Researcher: This site mixes two kinds of chemistry: strands bearing nonpolar side chains, and loops rich in acids and small polar groups. A binder has to cover the first while satisfying the second. The target is an OB-fold nucleic acid binding domain-containing protein from Paracoccus, possibly just one domain of it, and the binder is a nanobody.

Target: MLYCPLPGRRRHPLHAPADTGAGDWSGFEDELTSLDATITDLALSGRNPSLQVRARDGLNWTIELVSRDRMLSAGLTERLAAPGDAVSVTGRLSRNTSDTHIKALRLTIAGRAFELFPEELAEG

Starting nanobody: QVQLQESGGGLEQPGGSLRLSCATSGVDFRIRIVGWYRQAPGKQRELVATFIGGGRIYYADFVEGRFTISRDNAKNTVYLQMNGLRPEDTAVYYCHALAADRARKENLHYWGQGTQVTVSS

In silico complex, binder last:
Amino acid sequence: MLYCPLPGRRRHPLHAPADTGAGDWSGFEDELTSLDATITDLALSGRNPSLQVRARDGLNWTIELVSRDRMLSAGLTERLAAPGDAVSVTGRLSRNTSDTHIKALRLTIAGRAFELFPEELAEG
Amino acid sequence: QVQLQESGGGLEQPGGSLRLSCATSGVDFRIRIVGWYRQAPGKQRELVATFIGGGRIYYADFVEGRFTISRDNAKNTVYLQMNGLRPEDTAVYYCHALAADRARKENLHYWGQGTQVTVSS
Repeated sequence: MLYCPLPGRRRHPLHAPADTGAGDWSGFEDELTSLDATITDLALSGRNPSLQVRARDGLNWTIELVSRDRMLSAGLTERLAAPGDAVSVTGRLSRNTSDTHIKALRLTIAGRAFELFPEELAEG
Repeated sequence: QVQLQESGGGLEQPGGSLRLSCATSGVDFRIRIVGWYRQAPGKQRELVATFIGGGRIYYADFVEGRFTISRDNAKNTVYLQMNGLRPEDTAVYYCHALAADRARKENLHYWGQGTQVTVSS
């Protein structure tokens, strides 16, 4: 008797067509901003993935990330980030100037780069 | 782009006071964040006090109410009033701005050249 199960592969479209957790720039400046920081906390599961970081010189920032599907497509997983890791982010600041909040287009964690919205940087 | 020029540093005795000034100037810019950092010899640069927007001001814990940041928009100047000076406040104090460069469509970090504050023991 021979048993030959299929590999644990699933054929399922994993895209969120709107990329809605990540595609809404209406509350953010047009200017790009870069910050260097250290991760203090991670919230990578749930509806609004984010990092809390301490910028090099002392301010705390929230880095808004993207939907889980986009994170996986960019190769960003919870295994690749931990509190204490150095992070560099390029993104757009919240238009609410009292809110230390940046929505990430690209980030580097512990020396590894992640492009979250390559199409937005190509547009300039 | 933005140019930052600090002044007002010097020598003081413990318990003394100094007022630092940072004149901001330039063409076609908008300041988003502006404030003061310091660096003592052999140490990392650290935030002292900064305007972060919406009327919000951040002070580092070590300030302990002794310093006050303020601004005069008519003079394009940011101040740091330093009271109750201690020997551990000895450092080069830098003005920092995060400001929009409209030509490049970026916020960029700008630093002054620094002003020395020395508090004798």

Modeller: All structures and binding outcomes here are model predictions, not experimental measurements. Numbering runs sequentially along each chain, without an antibody scheme. Residues belong to the nanobody unless I call them the target's. Each mutant is built on the current lead and compared with it, beginning with the starting design.

Researcher: What does R32A+R56M do?

Modeller: It is predicted to impair binding severely. In CDR1, R32 forms a salt bridge with target E29, lies against target L93 and T97, and hydrogen-bonds to the backbone of target S94. In CDR2, R56 rests on target S98 and bonds to its backbone. The mutant cannot be placed reliably, plausibly because neither new side chain offers charge or hydrogen bond donors.

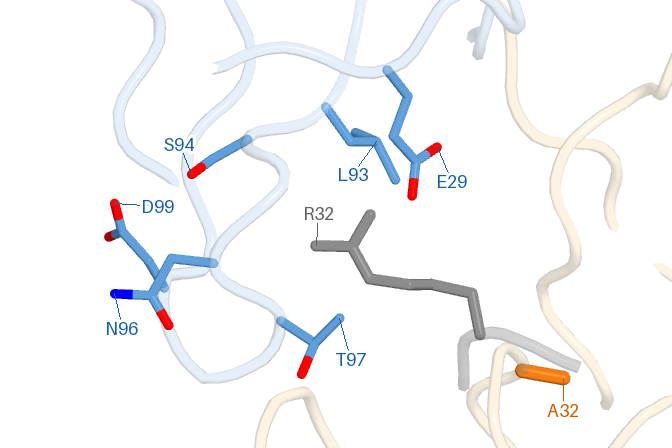
R32A overlaid on the lead's pose near target E29, L93, S94 and T97, with the old side chain gray, the new one orange and target residues blue. Here and below, any dashes link polar atoms that lie close in one sampled model; the discussion ignores those that don't recur across predictions.

Researcher: And R30K+G53S?

Modeller: Predicted binding is reduced. R30 in CDR1 pairs with target E31, whereas lysine, despite its charge, finds no lasting partner. In CDR2, S53 presses on target T97, which glycine only grazed, but R32 and G54 both lose their contacts with that threonine. The new contact may come at its neighbours' expense.

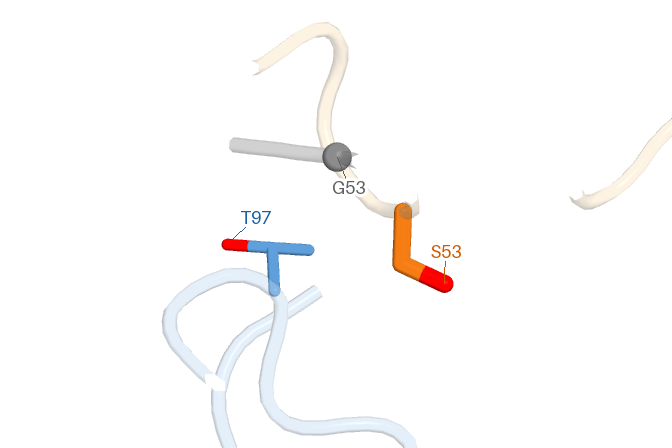
G53S beside target T97.

Researcher: How does G53H+N107F fare?

Modeller: It is far less likely to bind, by the model, and has no dependable pose. N107 in CDR3 hydrogen-bonds to target E29 and T33, sits against that threonine, and pairs backbones with target L32. Phenylalanine cannot make the side-chain bonds, and histidine may crowd the loop at 53.

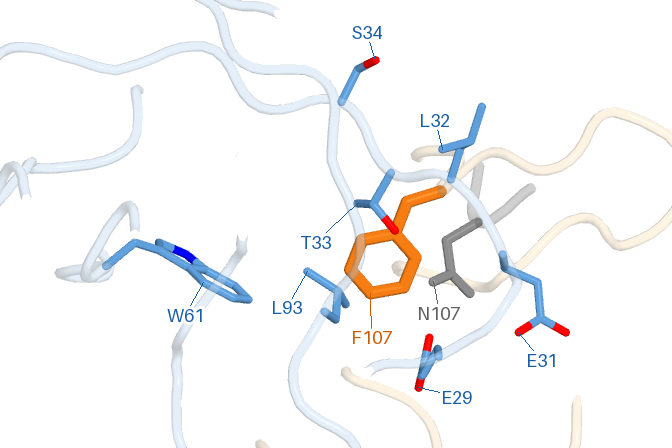
N107F overlaid on the lead's pose among target E29, L32 and T33.

Researcher: What about K105R+E106M?

Modeller: This pair is predicted to improve binding and becomes the current lead. Both sit in CDR3. Arginine keeps the lysine's backbone bond to target L32, and methionine, like the glutamate, only brushes target E31 and L32. Removing a negative charge near an acidic loop may help, but the unchanged contacts do not explain the gain.

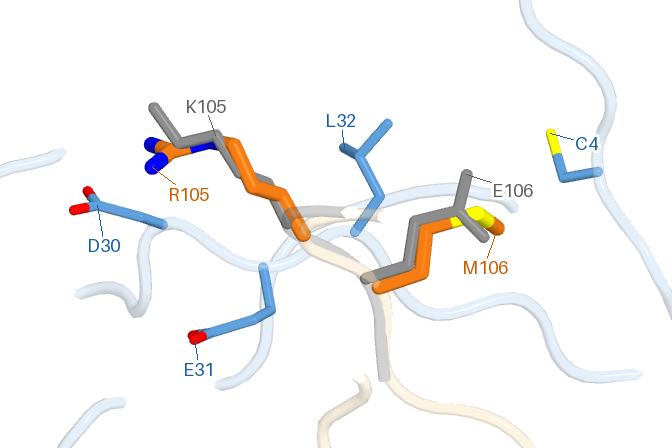
K105R+E106M near target D30, E31 and L32.

Researcher: What happens with G53Q+R105Y?

Modeller: Predicted binding drops sharply. G53 lightly meets target T97 and S98, and R105 pairs backbones with target L32, but the mutant settles into no trustworthy arrangement. Tyrosine could in principle make that backbone bond, so the lost positive charge or the added bulk at 53 may be responsible.

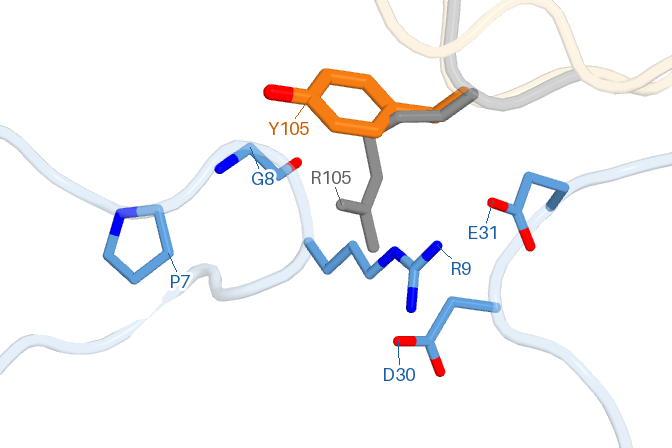
R105Y with target P7, G8, R9, D30 and E31.

Researcher: And T50N+G53I?

Modeller: The combination is predicted to be very damaging. T50 in CDR2 leans on target L59, while the more polar asparagine only skims target L59 and D57. I53 makes a backbone hydrogen bond to target T97, but R32 and G54 lose their hold on it. As with serine, a side chain at 53 seems to disturb its neighbours.

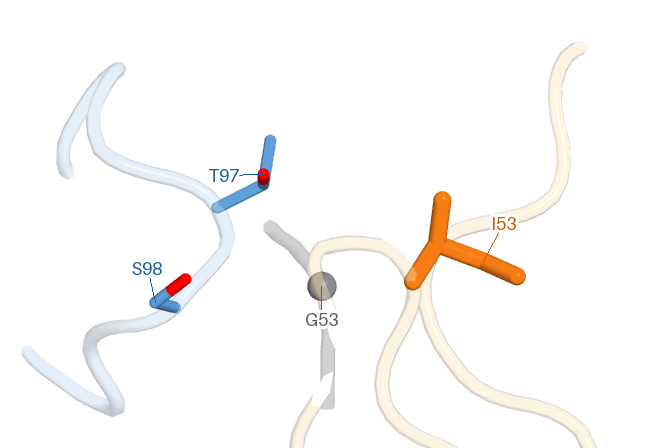
G53I next to target T97 and S98.

Researcher: How about R32K+L98W?

Modeller: Binding is predicted to be greatly impaired, and no credible complex emerges. Lysine keeps the charge facing target E29, but lacks arginine's flat guanidinium group, which can hydrogen-bond in several directions. L98 in CDR3 nestles against target T33, where tryptophan may be too large. Either could account for the loss.

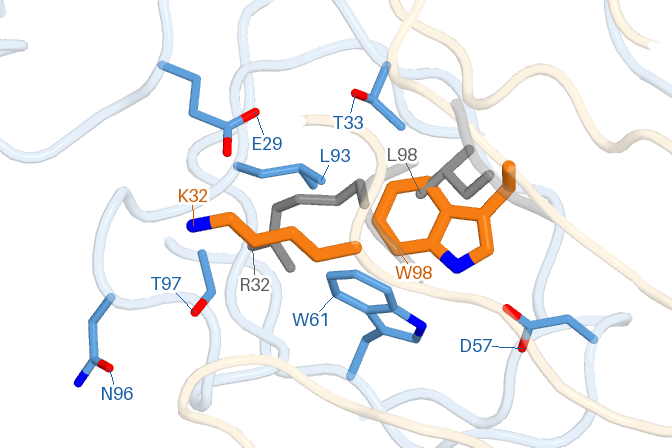
R32K+L98W overlaid on the lead's pose near target E29, T33, W61 and L93.

Researcher: What comes of I33P+L108R?

Modeller: The model makes it much less likely to bind. I33 in CDR1 gives target W61 a nonpolar partner; proline gives that up and only grazes target L59. R32 and G54 also let go of target T97, perhaps because proline constrains the backbone right beside R32. In CDR3, neither leucine nor arginine at 108 engages the target consistently.

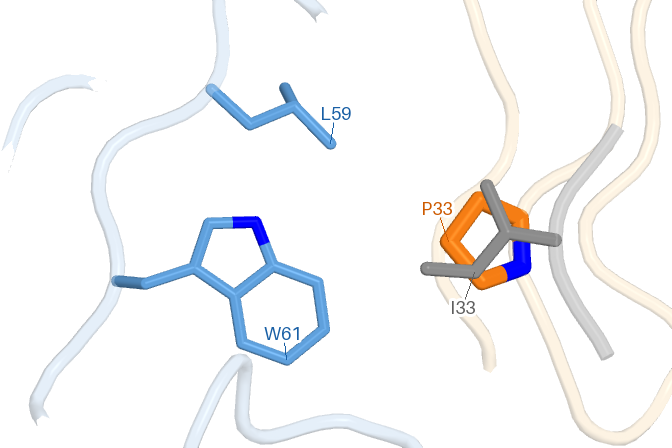
I33P near target L59 and W61.

Researcher: And R32Y+T50Y?

Modeller: Predicted binding is greatly reduced, with the placement left uncertain. Tyrosine at 32 cannot form the salt bridge with target E29. At 50, a large ring replaces a compact threonine lying against target L59, and may not fit there.

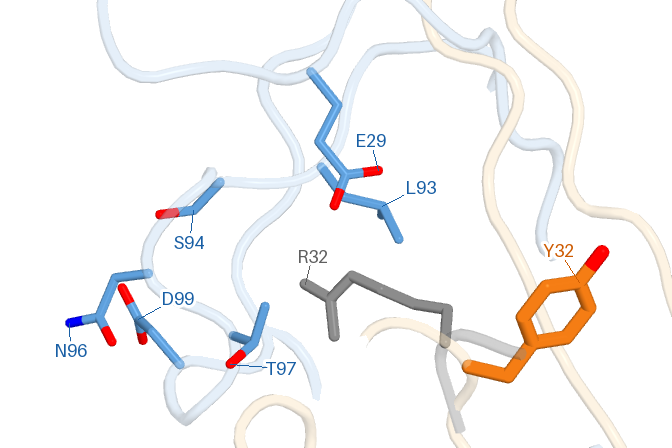
R32Y overlaid on the lead's pose near target E29, L93, S94 and T97.

Researcher: What is the effect of F29L+G54L?

Modeller: It is predicted to be advantageous, so both replacements are carried forward. Position 29 in CDR1 has no persistent target contact either way. In CDR2, L54 loses the glycine's backbone bond to target T97 and only brushes it. R32 also loses its bond to that threonine, and A100 eases away from target E31. In exchange, R32 lies closer against target E29, I33 reaches target L59, and I52 reaches target S98. The loops may settle into a better fit, though neither replacement can be credited alone.

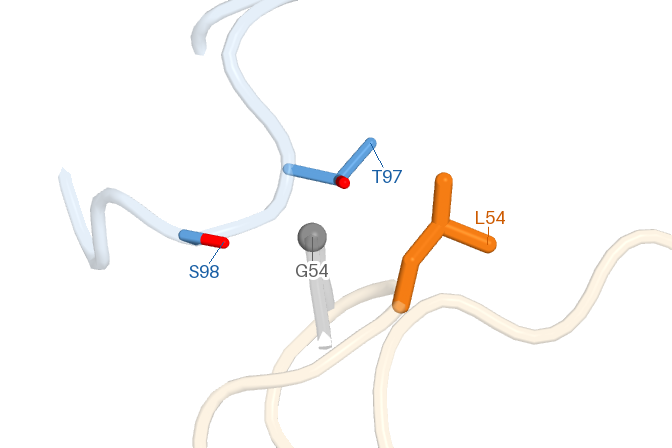
G54L beside target T97 and S98.

Researcher: How does G55V+Y58A do?

Modeller: It is more likely to bind, by the model, and takes over as the current lead. Both lie in CDR2. Position 55 stays clear of the target, and alanine at 58 keeps only a trace of the tyrosine's contact with target L59. I33 and framework L47 also withdraw from that leucine. These losses do not explain the improvement, but they suggest the ring at 58 is dispensable.

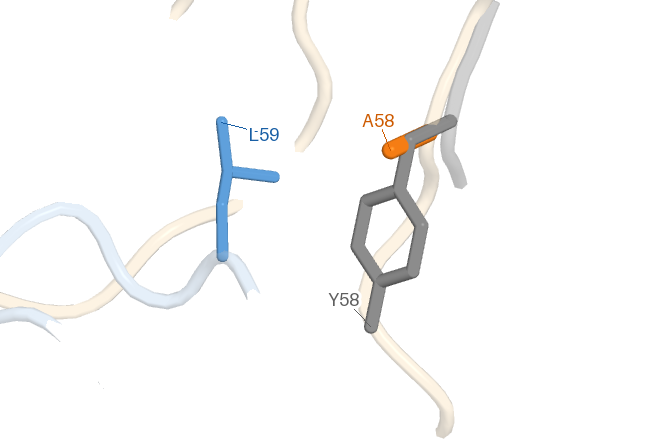
Y58A near target L59.

Researcher: What about R56N+A100S?

Modeller: These are predicted to impair binding. Asparagine keeps the hydrogen bond to the backbone of target S98, but no longer lies against that residue as arginine did. Serine at 100 in CDR3, like alanine, hardly reaches target E31, and R32 fits less closely against target E29. Arginine's length or charge may matter at 56, beyond its hydrogen bond.

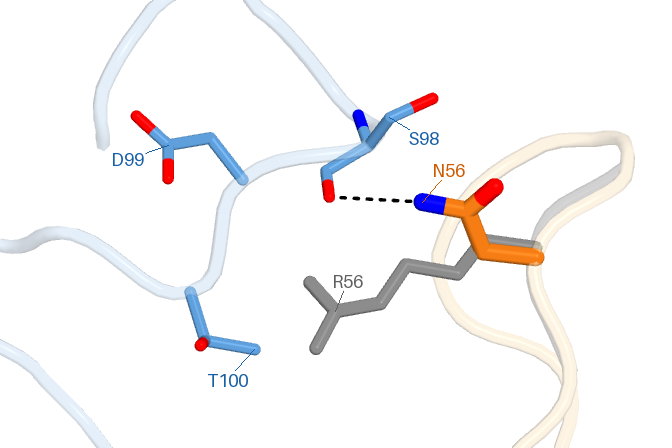
R56N near target S98, D99 and T100.

Researcher: And A58E+L98Y?

Modeller: A large fall in binding is predicted, and no convincing pose remains. A58 just skims target L59, so glutamate would put a negative charge by a nonpolar side chain, on an already acidic surface. Tyrosine at 98, like tryptophan, may be too bulky for leucine's place against target T33.

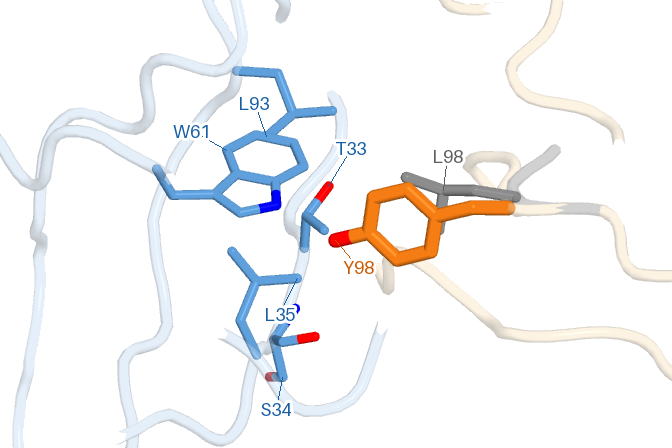
L98Y overlaid on the lead's pose near target T33, L35, W61 and L93.

Researcher: What does I52W+L98K do?

Modeller: It is predicted to be highly damaging, leaving the binder without a reliable position. I52 in CDR2 fits against target L59, S98 and T100, a space tryptophan may overfill. Lysine at 98 brings charge to leucine's contact with target T33. Taken with the aromatic replacements, this suggests 98 suits a moderately sized aliphatic side chain.

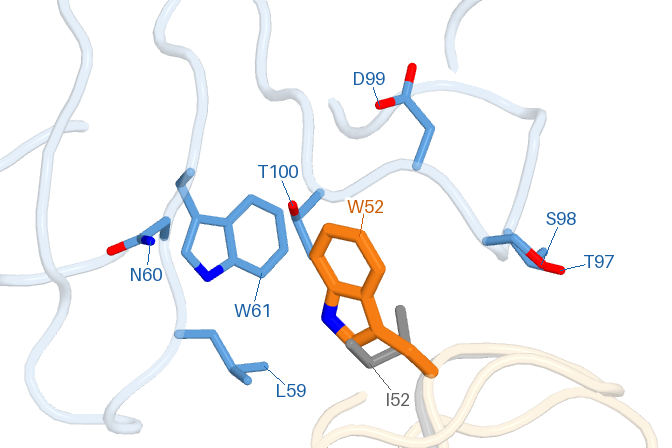
I52W overlaid on the lead's pose among target L59, W61, S98 and T100.

Researcher: How about R32Y+R102F?

Modeller: By the model, binding is far less likely, and the nanobody docks differently. Y32 retains none of arginine's contacts with target E29, L93 and S94, nor the one with target T97. In CDR3, R102 only grazed target E31, whereas F102 rests against target R54. That contact belongs to the altered pose, so it is no evidence of a better fit at the original site.

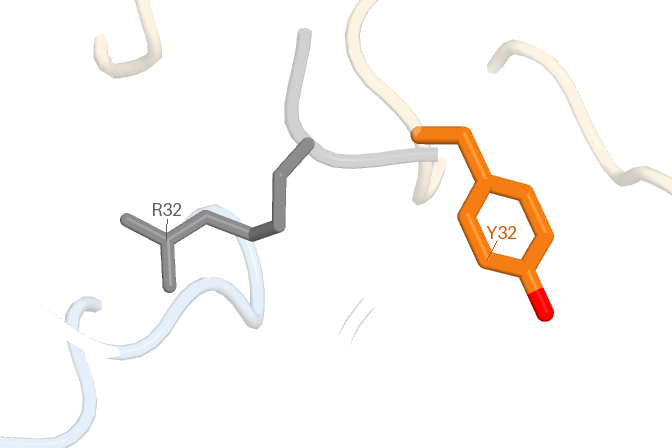
R32Y with the earlier binder laid onto the new pose, where no target residue is near enough to draw.

Researcher: And T50S+I52T?

Modeller: Predicted binding is much reduced. Serine lacks threonine's methyl group and loses target L59. T52 still meets target L59 and T100, but not target S98. R32 loses its bond to target S94 and its close fit against target E29, and G53 loses its backbone pairing with target T97. In the framework, Y37 gains a hydrogen bond to target D57 and L47 regains target L59, without making up the difference. Even small trims here appear to loosen the surrounding loops.

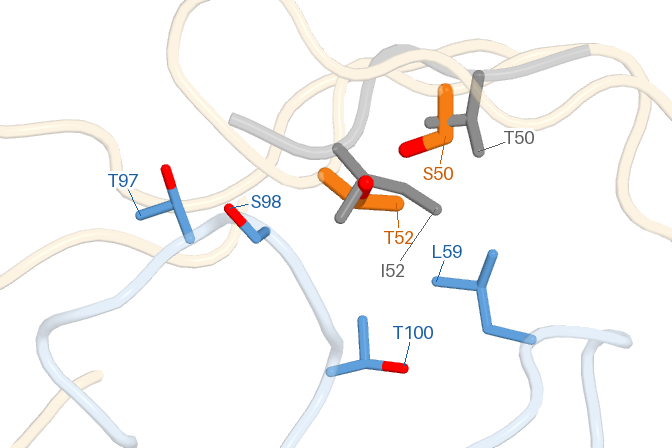
T50S+I52T near target L59, T97, S98 and T100.

Researcher: What happens with I52L+N107L?

Modeller: This is predicted to impair binding heavily, with no well-defined complex. Leucine at 52 keeps isoleucine's size but branches differently against target L59, S98 and T100. At 107 it roughly matches asparagine's shape but, like phenylalanine, has no side-chain group to bond with target E29 and T33. I suspect that loss, though the two effects cannot be separated.

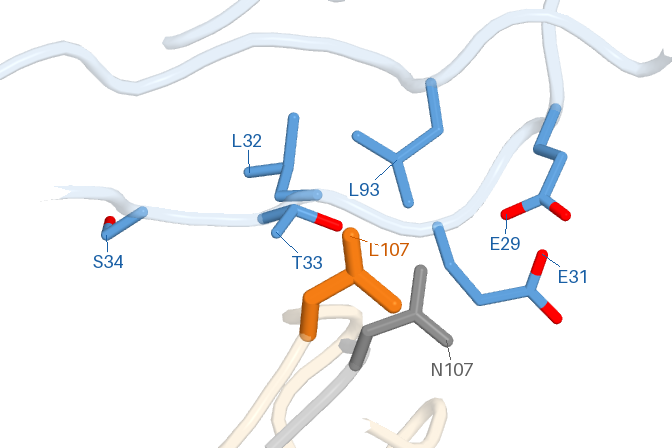
N107L overlaid on the lead's pose among target E29, L32 and T33.

Researcher: And R32N+R56L?

Modeller: Predicted binding suffers badly, and the model cannot settle on a pose. Asparagine is too short and neutral to reproduce R32's salt bridge with target E29, and leucine's side chain cannot donate R56's bond to the backbone of target S98. Both also remove positive charge facing acidic loops.

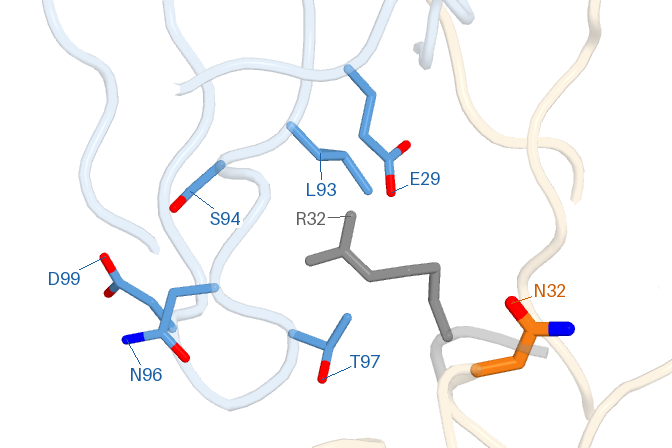
R32N overlaid on the lead's pose near target E29, L93, S94 and T97.

Researcher: Which design comes out best overall?

Modeller: The one carrying F29L+G54L+G55V+Y58A+K105R+E106M. Its predicted binding is greatly improved over the start, and its interface is modelled with confidence.

Final nanobody: QVQLQESGGGLEQPGGSLRLSCATSGVDLRIRIVGWYRQAPGKQRELVATFIGLVRIAYADFVEGRFTISRDNAKNTVYLQMNGLRPEDTAVYYCHALAADRARRMNLHYWGQGTQVTVSS

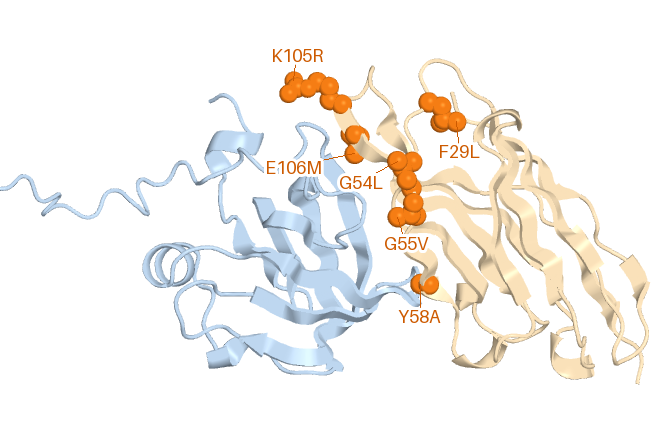
The final complex, with the target pale blue, the binder pale orange and side chains that differ from the start as orange spheres.

Researcher: So what does this target want from a binder?

Modeller: Replacements came in pairs, so preferences at single positions are inferences. The predictions favor arginine at 30 and 32, facing target E29 and E31, and at 56, against target S98. Every mutant that changed R32 did far worse, even with lysine. They favor asparagine at 107 for bonding to target E29 and T33, while R105 and N107 pair backbones with target L32 and H109 bonds to the backbone of target S34.

For shape, they favor compact, branched side chains: I33 against target W61, T50 and I52 against target L59, and L98 against target T33. Framework Y37 and L47 meet target D57 and G58. Glycine is favored at 53, where the backbone bonds to target T97.

The predicted gains came around this core, at positions whose new side chains hardly meet the target. The predictions argue against any side chain at 53, proline at 33, aromatic bulk or trimming at 50 and 52, rings or charge at 98, and nonpolar replacements for the arginines and asparagine that bond to the target's polar groups.